Scientist: The binder covers a patch of beta strands and neighbouring loops on the gamma subunit of sarcosine oxidase from Acetobacteraceae, a surface that mixes hydrophobic and charged side chains.

The target sequence is: MHENSVIRHAGITLRALPGMARFALRCAPADAPRASQALGLDLPLAALTASAGAGRAALWLGPDEWLILAEDGAAETLPPAMEDAFAATPFSLVEVSGRQLAYGLSGPGAEEVLAEGCPLDLSDAAFGPGTCTRTLFGKVEMVLWRPGPEPAWHIEVWRSFAPHLHAHLREALLDL

The starting design, a minibinder of 79 residues, is: MERYELELVLFDEDGRFVKEYTIEADLDPADPSAFGTITIEDDDGELTLEGWPIIDNQFNFRNADNPESPVLLGKARRL

Structure prediction before any mutation:
């Protein structure tokens, strides 16, 4: 279902996104430059922000927590690079690729679909380009990310709850 | 510090909804760092949270007792 799922309605597209390597990173914010070196991307330090480039992204989820999205090969290369960069400095990098899926929701008015289950203010003022956070869609946890200025949203969800989230998003979309 | 009514949602380690809480807490929306712990006690036991502000008097929380069992804010209302 999710790998080939594409739904279009009212100028809005709901789509399953391809697989990628995913990591939960924890470290002290003062040590973030070490992670940035290993990742090849500056770790964001401000709430609600993300950094992205060269097929990778780092999403700020808390004062000492990031979700790392990367190309498939990073599952093999990033853990040793992090070990080298942190040396004796404490950190945690846990691969979560098998735990999560992603959906894309795009098109003018996509935020109205999200508003059916997400409690946040999704206006450009509150959730502008580059904004990300852990939040809810109904009774399901998700990470919600707006990568850029176009009306496109990246949704990360636990694999076991992806069918429920997708059905809820689909229902909200078709009711527009 | 300001007083808030918070609606919180607890998920288990498999990401399933477990329960909701409605609590009151004093929070500082201007402090971007973790502001310590909040303990919720009810008939089912004790839940310890860490929290921080994100934007527009909204907050994120995490389950300090079990990071694999997330707690998320559904709604915050300033009292």
């Amino acid at each position: 279902m999710h790998e080939n799922s594409v739904i279009r309605h009212a100028g809005i597209t709901l789509r399953a996104l391809p697989g990628m390597a995913r990591f939960a990173l924890r470290c002290a914010p003062a040590d973030a430059p070490r992670a940035s070196q290993a990742l090849g991307l500056d770790l964001p330090l401000a709430a609600l922000t993300a950094s992205a480039g060269a097929g990778r992204a780092a999403l700020w989820l808390g004062p000492d927590e990031w979700l790392i999205l990367a190309e498939d090969g990073a599952a093999e290369t990033l853990p040793p690079a992090m070990e080298d960069a942190f040396a004796a400095t404490p950190f945690s990098l846990v691969e979560v690729s098998g735990r999560q899926l992603a959906y894309g929701l795009s098109g003018p008015g996509a935020e109205e679909v999200l508003a059916e289950g997400c409690p946040l203010d999704l206006s450009d003022a509150a959730f502008g380009p580059g904004t990300c956070t852990r939040t809810l869609f109904g009774k399901v946890e998700m990470v919600l990310w707006r990568p850029g200025p176009e009306p496109a949203w990246h949704i990360e969800v636990w694999r076991s709850f992806a069918p429920h989230l997708h059905a809820h998003l689909r229902e909200a979309l078709l009711d527009l | 510090m300001e007083r808030y009514e918070l609606e919180l949602v607890l998920f288990d380690e498999d990401g399933r909804f477990v329960k909701e809480y409605t609590i009151e807490a004093d929070l500082d929306p201007a402090d971007p760092s973790a502001f310590g712990t909040i303990t919720i006690e009810d008939d089912d036991g004790e839940l310890t949270l860490e929290g921080w502000p994100i934007i527009d008097n909204q907050f994120n929380f995490r389950n300090a007792d079990n990071p694999e069992s997330p707690v998320l804010l559904g709604k915050a209302r300033r009292l």

Colleague: All the structures and outcomes are computed, with each mutant's effect inferred from a modelled complex rather than measured. Mutations are always in the binder, and each mutant is built on, and compared with, the best design so far.

Scientist: What happens with Phe17→Tyr and Asn60→Lys?

Colleague: The mutant is predicted to bind worse. Originally, the binder's loop residue Phe17 rests against target Lys139, and its strand residue Asn60 hydrogen-bonds to target Thr133. Lysine would bring a positive charge near target Arg134, but the modelled complex is too uncertain to show what either replacement does.

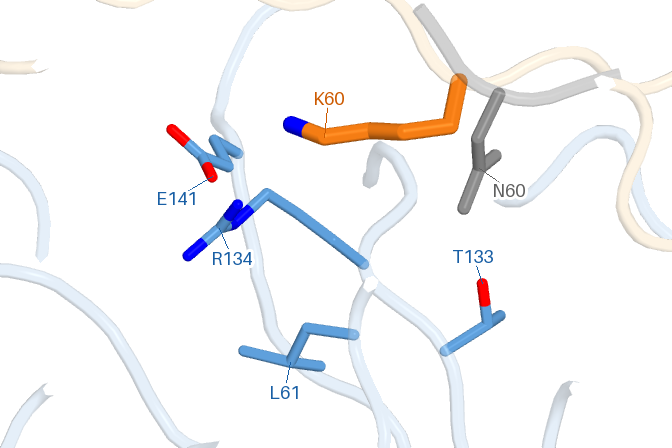
Asn60→Lys near target Leu61, Thr133, Arg134 and Glu141, with the old side chain gray, the new one orange and target residues blue. Only one of the repeated predictions is pictured each time, with dashes for its possible hydrogen bonds; the text goes by what most predictions agree on, which may be fewer bonds.

Scientist: And Phe11→Trp with Asn60→Gln?

Colleague: These are expected to reduce affinity. Phe11, on the binder's first strand, nestles against target Leu136, Lys139, Val140 and Glu141. Tryptophan may be too bulky there, or glutamine too long to preserve the bond to target Thr133. No reliable arrangement emerges, so both ideas are inferences.

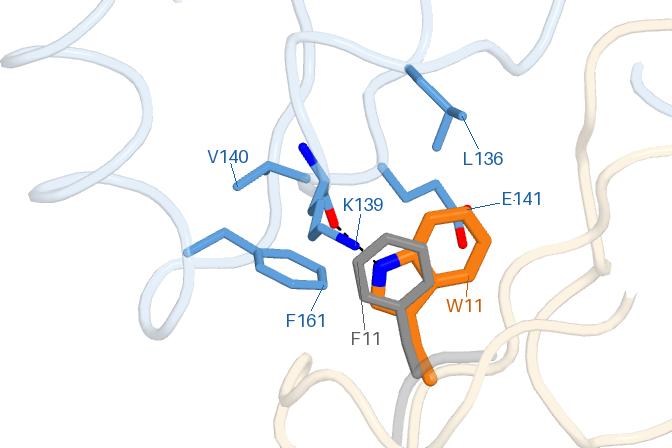
Phe11→Trp beside target Leu136, Lys139, Val140, Glu141 and Phe161.

Scientist: What about Val9→Glu and Arg16→Glu?

Colleague: The pair is predicted to be harmful. The binder's Val9 grazes target Leu136, while its loop residue Arg16 lies against target Phe161. The mutant's placement is unclear, though carboxylates would be poor partners for these hydrophobic side chains.

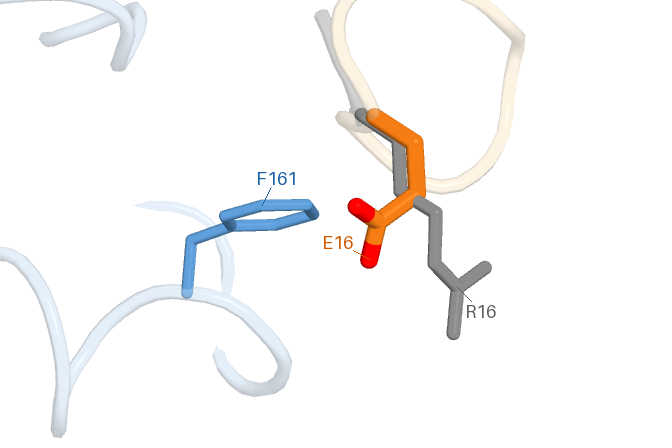
Arg16→Glu near target Phe161, with the mutant laid onto the earlier design's pose.

Scientist: How do Pro70→Tyr and Leu72→Thr fare?

Colleague: Together they are predicted to be deleterious. On the binder's sixth strand, Pro70 touches target Glu141, and Leu72 spreads across target Arg134, Thr135, Leu136 and Glu141. Smaller, more polar threonine might cover that patch poorly, but without a trustworthy complex I cannot separate it from the tyrosine.

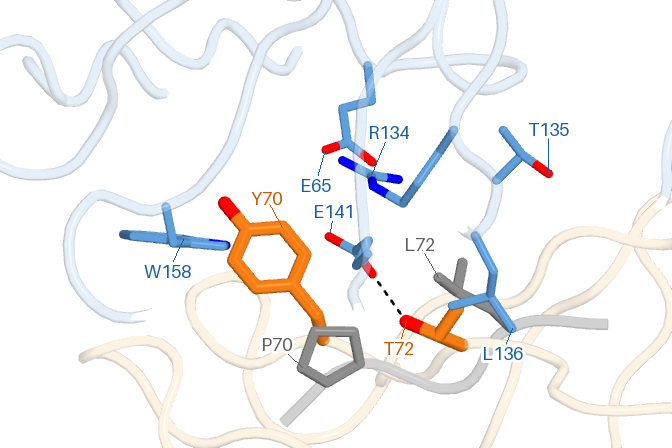
Leu72→Thr and Pro70→Tyr among target Glu65, Arg134, Thr135, Leu136, Glu141 and Trp158.

Scientist: What do Ile55→Phe and Pro70→His do?

Colleague: They are expected to enhance affinity greatly. On the binder's fourth strand, Phe55 keeps isoleucine's contact with target Leu48 and reaches Ala126 too. His70 lies against target Arg134 and Glu141 and hydrogen-bonds to the glutamate, which proline's side chain cannot do.

Nearby, the binder's Glu68 switches its salt bridge from target Arg99 to Arg26, and the binder's Pro67 gains a backbone hydrogen bond to that same Arg26. Either mutation could be responsible for the gain, and both carry forward in the best design so far.

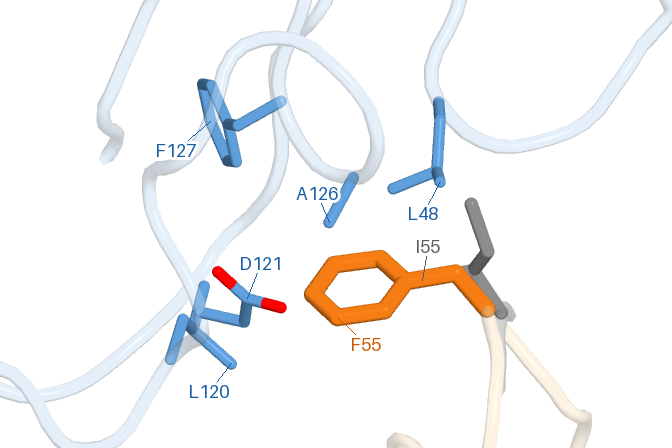
Ile55→Phe near target Leu48, Leu120, Asp121, Ala126 and Phe127.

Scientist: What is the effect of Asn60→Asp with Glu68→Gly?

Colleague: Binding is predicted to be worse. Asp60 only brushes target Trp60 and Thr133, losing the hydrogen bond, perhaps because aspartate lacks asparagine's amide donor. Gly68 cannot form the salt bridge to target Arg26. The binder also loses Pro67's bond to that arginine and Gln58's contact with target Leu120.

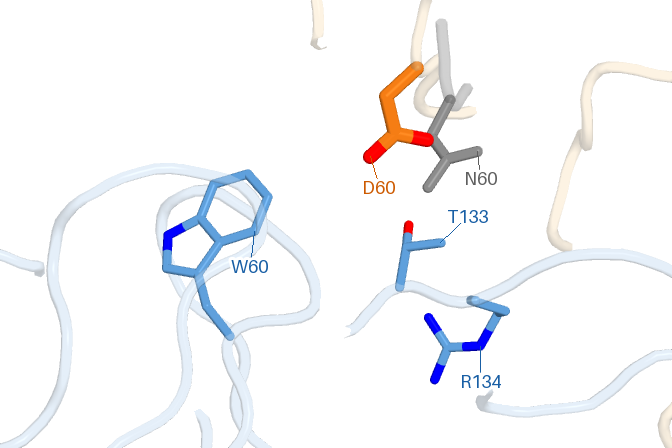
Asn60→Asp beside target Trp60, Thr133 and Arg134.

Scientist: And Glu68→Ala with Leu72→Met?

Colleague: That combination is predicted to be very harmful. Ala68 gives up the salt bridge to target Arg26, whereas Met72 touches the same target residues as leucine. The missing charge pair is the visible loss, although flexible methionine could also fit less snugly.

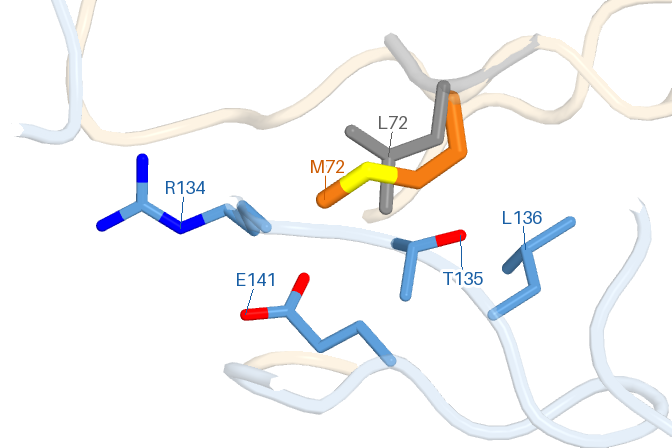
Leu72→Met against target Arg134, Thr135, Leu136 and Glu141.

Scientist: How about Ile54→Gln and Leu72→Ala?

Colleague: Affinity is expected to be sharply reduced. Ile54, on the binder's fourth strand, sits against target Leu48, but polar glutamine merely skims that residue and target Leu120 and Thr133. Ala72 retains only target Leu136 from leucine's patch. The binder's Gln58 and Pro67 again lose their interactions with target Leu120 and Arg26. Thinner hydrophobic packing is a plausible cause.

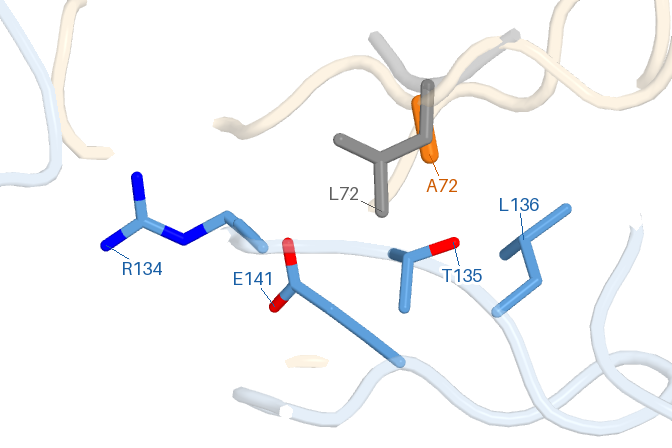
Leu72→Ala facing target Arg134, Thr135, Leu136 and Glu141.

Scientist: What comes of Trp52→Ile and Leu72→Tyr?

Colleague: This mutant is predicted to bind worse. The binder's Trp52, also on the fourth strand, covers target Trp60, Gly62 and Pro63, while isoleucine makes no consistent contact. Tyr72 keeps leucine's partners and adds a hydrogen bond to target Glu141, but the binder's Asn60 loses its bond to target Thr133. The new bond apparently cannot make up for those losses.

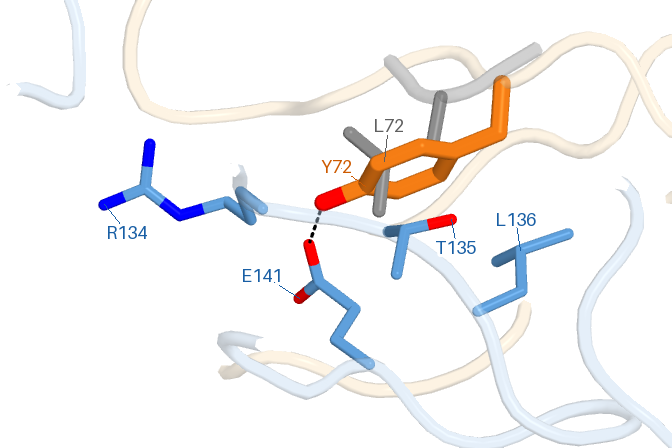
Leu72→Tyr alongside target Arg134, Thr135, Leu136 and Glu141.

Scientist: And Phe11→Trp combined with Glu68→His?

Colleague: They are predicted to be strongly deleterious. Tryptophan enlarges the ring facing target Leu136 and Val140, and histidine removes the negative charge paired with target Arg26. Either might be damaging, but the binder's position is too doubtful to tell.

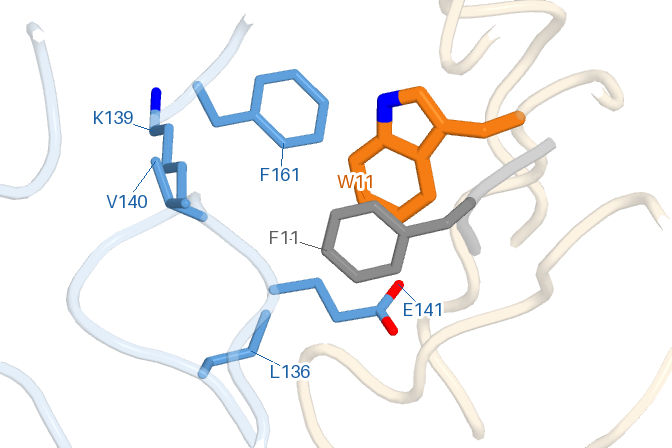
Phe11→Trp amid target Leu136, Lys139, Val140, Glu141 and Phe161.

Scientist: What about Val9→Leu with Phe55→Ile?

Colleague: This pair is predicted to be helpful. Leu9 keeps valine's contact with target Leu136 and extends to Lys139, whose long carbon chain offers a nonpolar surface. Ile55, the starting residue restored, retains target Leu48 and Ala126 and adds Phe127. The binder's Pro67 also settles against target Arg26.

Both mutations enter the best design so far. Phenylalanine at binder position 55 therefore looks dispensable, which suggests, without proving, that His70 matters more to the earlier gain.

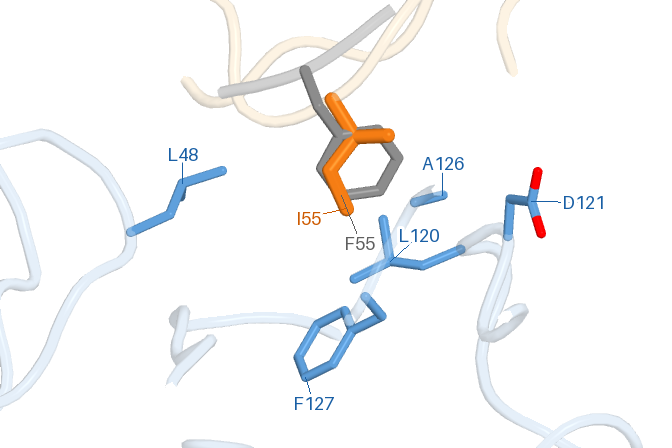
Phe55→Ile near target Leu48, Leu120, Asp121, Ala126 and Phe127.

Scientist: How does the binder respond to Leu72→Lys and Gly74→Arg?

Colleague: It is predicted to bind much worse. Leu72 normally covers the patch around target Leu136, and Gly74, on the same strand, lightly touches target Pro119 and Leu136. No dependable complex emerges. Long, positive side chains probably suit these nonpolar neighbours poorly, especially with target Arg134 close by.

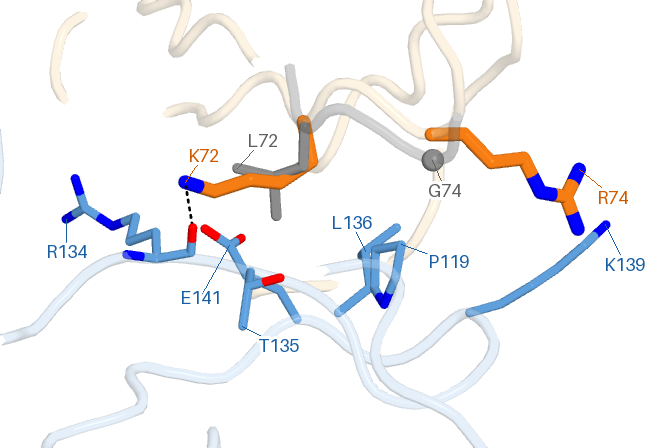
Leu72→Lys and Gly74→Arg near target Pro119, Arg134, Thr135, Leu136, Lys139 and Glu141.

Scientist: And Ile54→Val with Asn63→Arg?

Colleague: They are predicted to be neutral. Val54 preserves the hydrophobic contact with target Leu48 and also meets Thr133, while position 63, on the binder's fifth strand, stays out of steady contact with either side chain. The binder's Asn60 gains a hydrogen bond to the backbone of target Arg134, without an apparent net benefit. Neither mutation is kept.

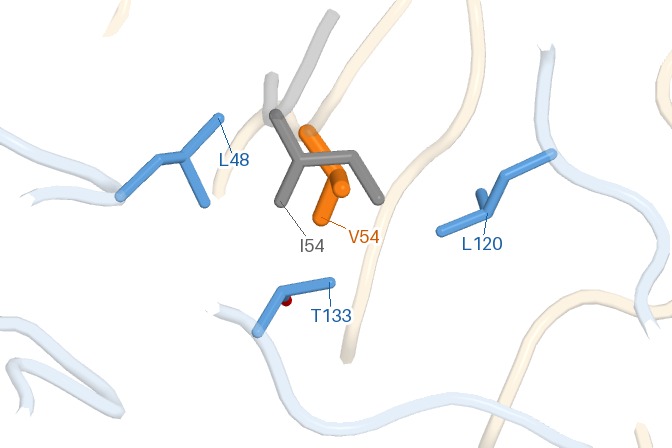
Ile54→Val beside target Leu48, Leu120 and Thr133.

Scientist: What happens with the loop mutations Glu13→Tyr and Pro67→Asp?

Colleague: They are expected to reduce affinity substantially. Tyr13, like glutamate, hardly reaches target Trp158. Asp67 keeps proline's packing and backbone bond with target Arg26 and even adds a salt bridge. The contacts don't explain this result, though losing proline's rigidity might unsettle the loop.

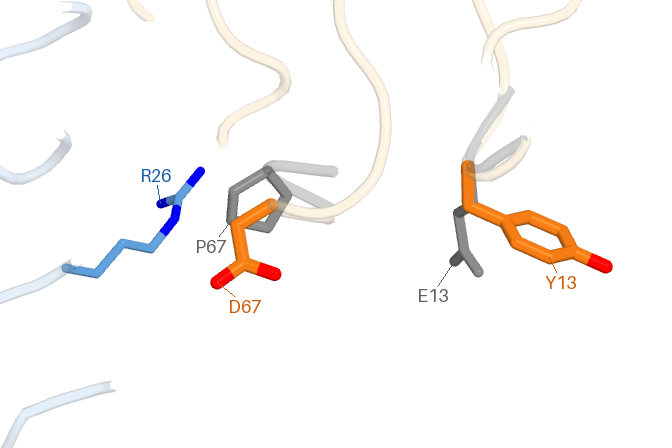
Pro67→Asp and Glu13→Tyr, with target Arg26 drawn.

Scientist: What about Asn60→Tyr and Leu72→Met?

Colleague: The predicted effect is very harmful. In the best design so far, Asn60 only lightly touches target Thr133 and Arg134. Tyr60 presses against that arginine, and the binder's His70 loses a hydrogen bond to it, so the ring may crowd its neighbours. Met72 again keeps leucine's partners, but it appears in two poor mutants and could share the blame.

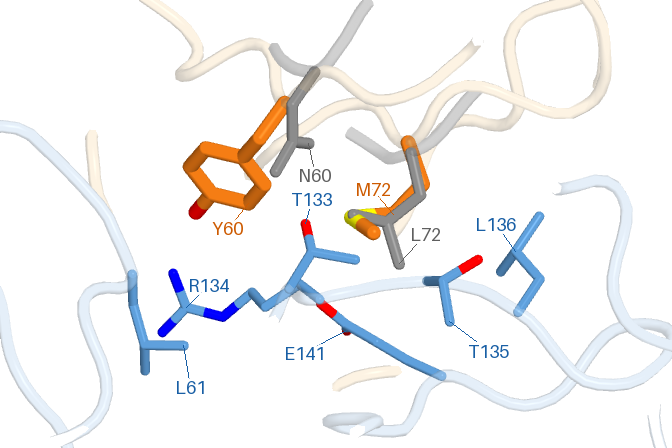
Leu72→Met and Asn60→Tyr near target Leu61, Thr133, Arg134, Thr135, Leu136 and Glu141.

Scientist: And Phe17→Glu with Asn60→Arg?

Colleague: Far worse binding is predicted. Glutamate could in principle pair with target Lys139, but it removes the ring resting on that lysine. Arg60 would put bulk and like charge near target Arg134. The modelled arrangement is too unreliable to check either explanation.

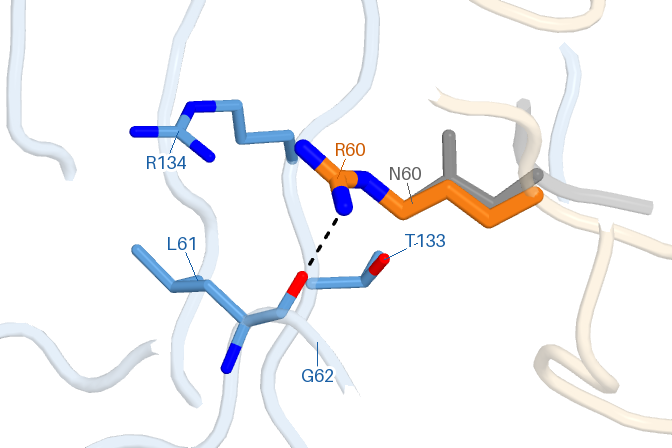
Asn60→Arg beside target Leu61, Gly62, Thr133 and Arg134.

Scientist: What do Leu73→Ala and Gly74→Ala do?

Colleague: They are predicted to be highly beneficial, and both are kept. Before and after, these sixth-strand positions only graze target Pro119 and Leu136. The binder's Asn60 gains a hydrogen bond to the backbone of target Arg134, but that also appears in the neutral mutant, so the contacts don't account for the gain. Replacing glycine may stiffen the strand, or trimming leucine may let it settle more closely.

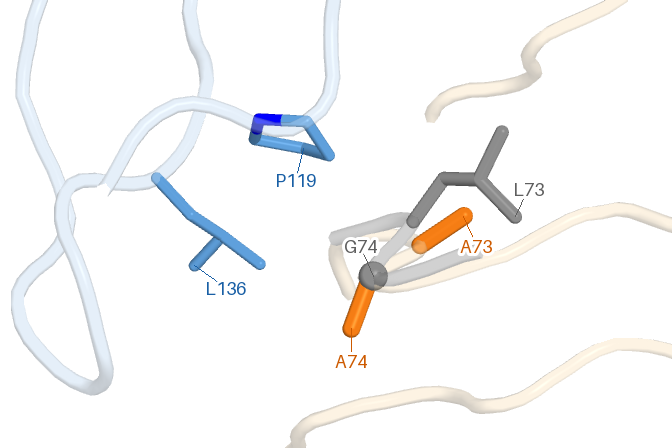
Leu73→Ala and Gly74→Ala near target Pro119 and Leu136.

Scientist: Which design is best overall?

Colleague: That last mutant, which is predicted to bind far better than the start and has a confidently modelled interface. It carries Val9→Leu, Pro70→His, Leu73→Ala and Gly74→Ala.

Its sequence is: MERYELELLLFDEDGRFVKEYTIEADLDPADPSAFGTITIEDDDGELTLEGWPIIDNQFNFRNADNPESHVLAAKARRL

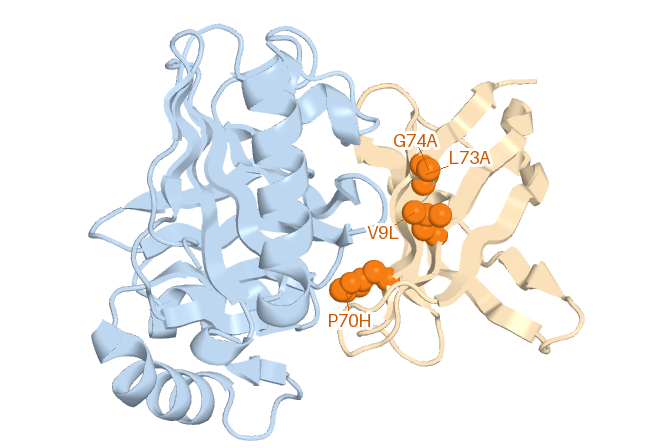
The whole final complex, with the target pale blue, the binder pale orange and side chains that differ from the start as orange spheres.

Scientist: So what does this target want from a binder?

Colleague: The predictions favor hydrophobic cover around target Leu136 and Lys139, supplied by the binder's Leu9, Phe11, Phe17 and Leu72. They also favor a broad aromatic ring at binder position 52 over target Trp60, Gly62 and Pro63, and branched nonpolar side chains at 54 and 55 against target Leu48. Valine appears acceptable at 54.

Among the polar contacts, the favored arrangement has the binder's small, neutral Asn60 bonding to target Thr133 and the backbone of Arg134, His70 bonding to target Glu141, and Pro67 and acidic Glu68 holding target Arg26. Alanines suit binder positions 73 and 74 as a pair.

The predictions discourage charges on the hydrophobic patches, bulky or charged residues at binder position 60, tryptophan at 11, replacing Leu72, and removing the charge of Glu68. Every mutation comes with a partner, so these preferences are inferred from combinations, in which an added hydrogen bond or salt bridge does not by itself ensure better predicted binding.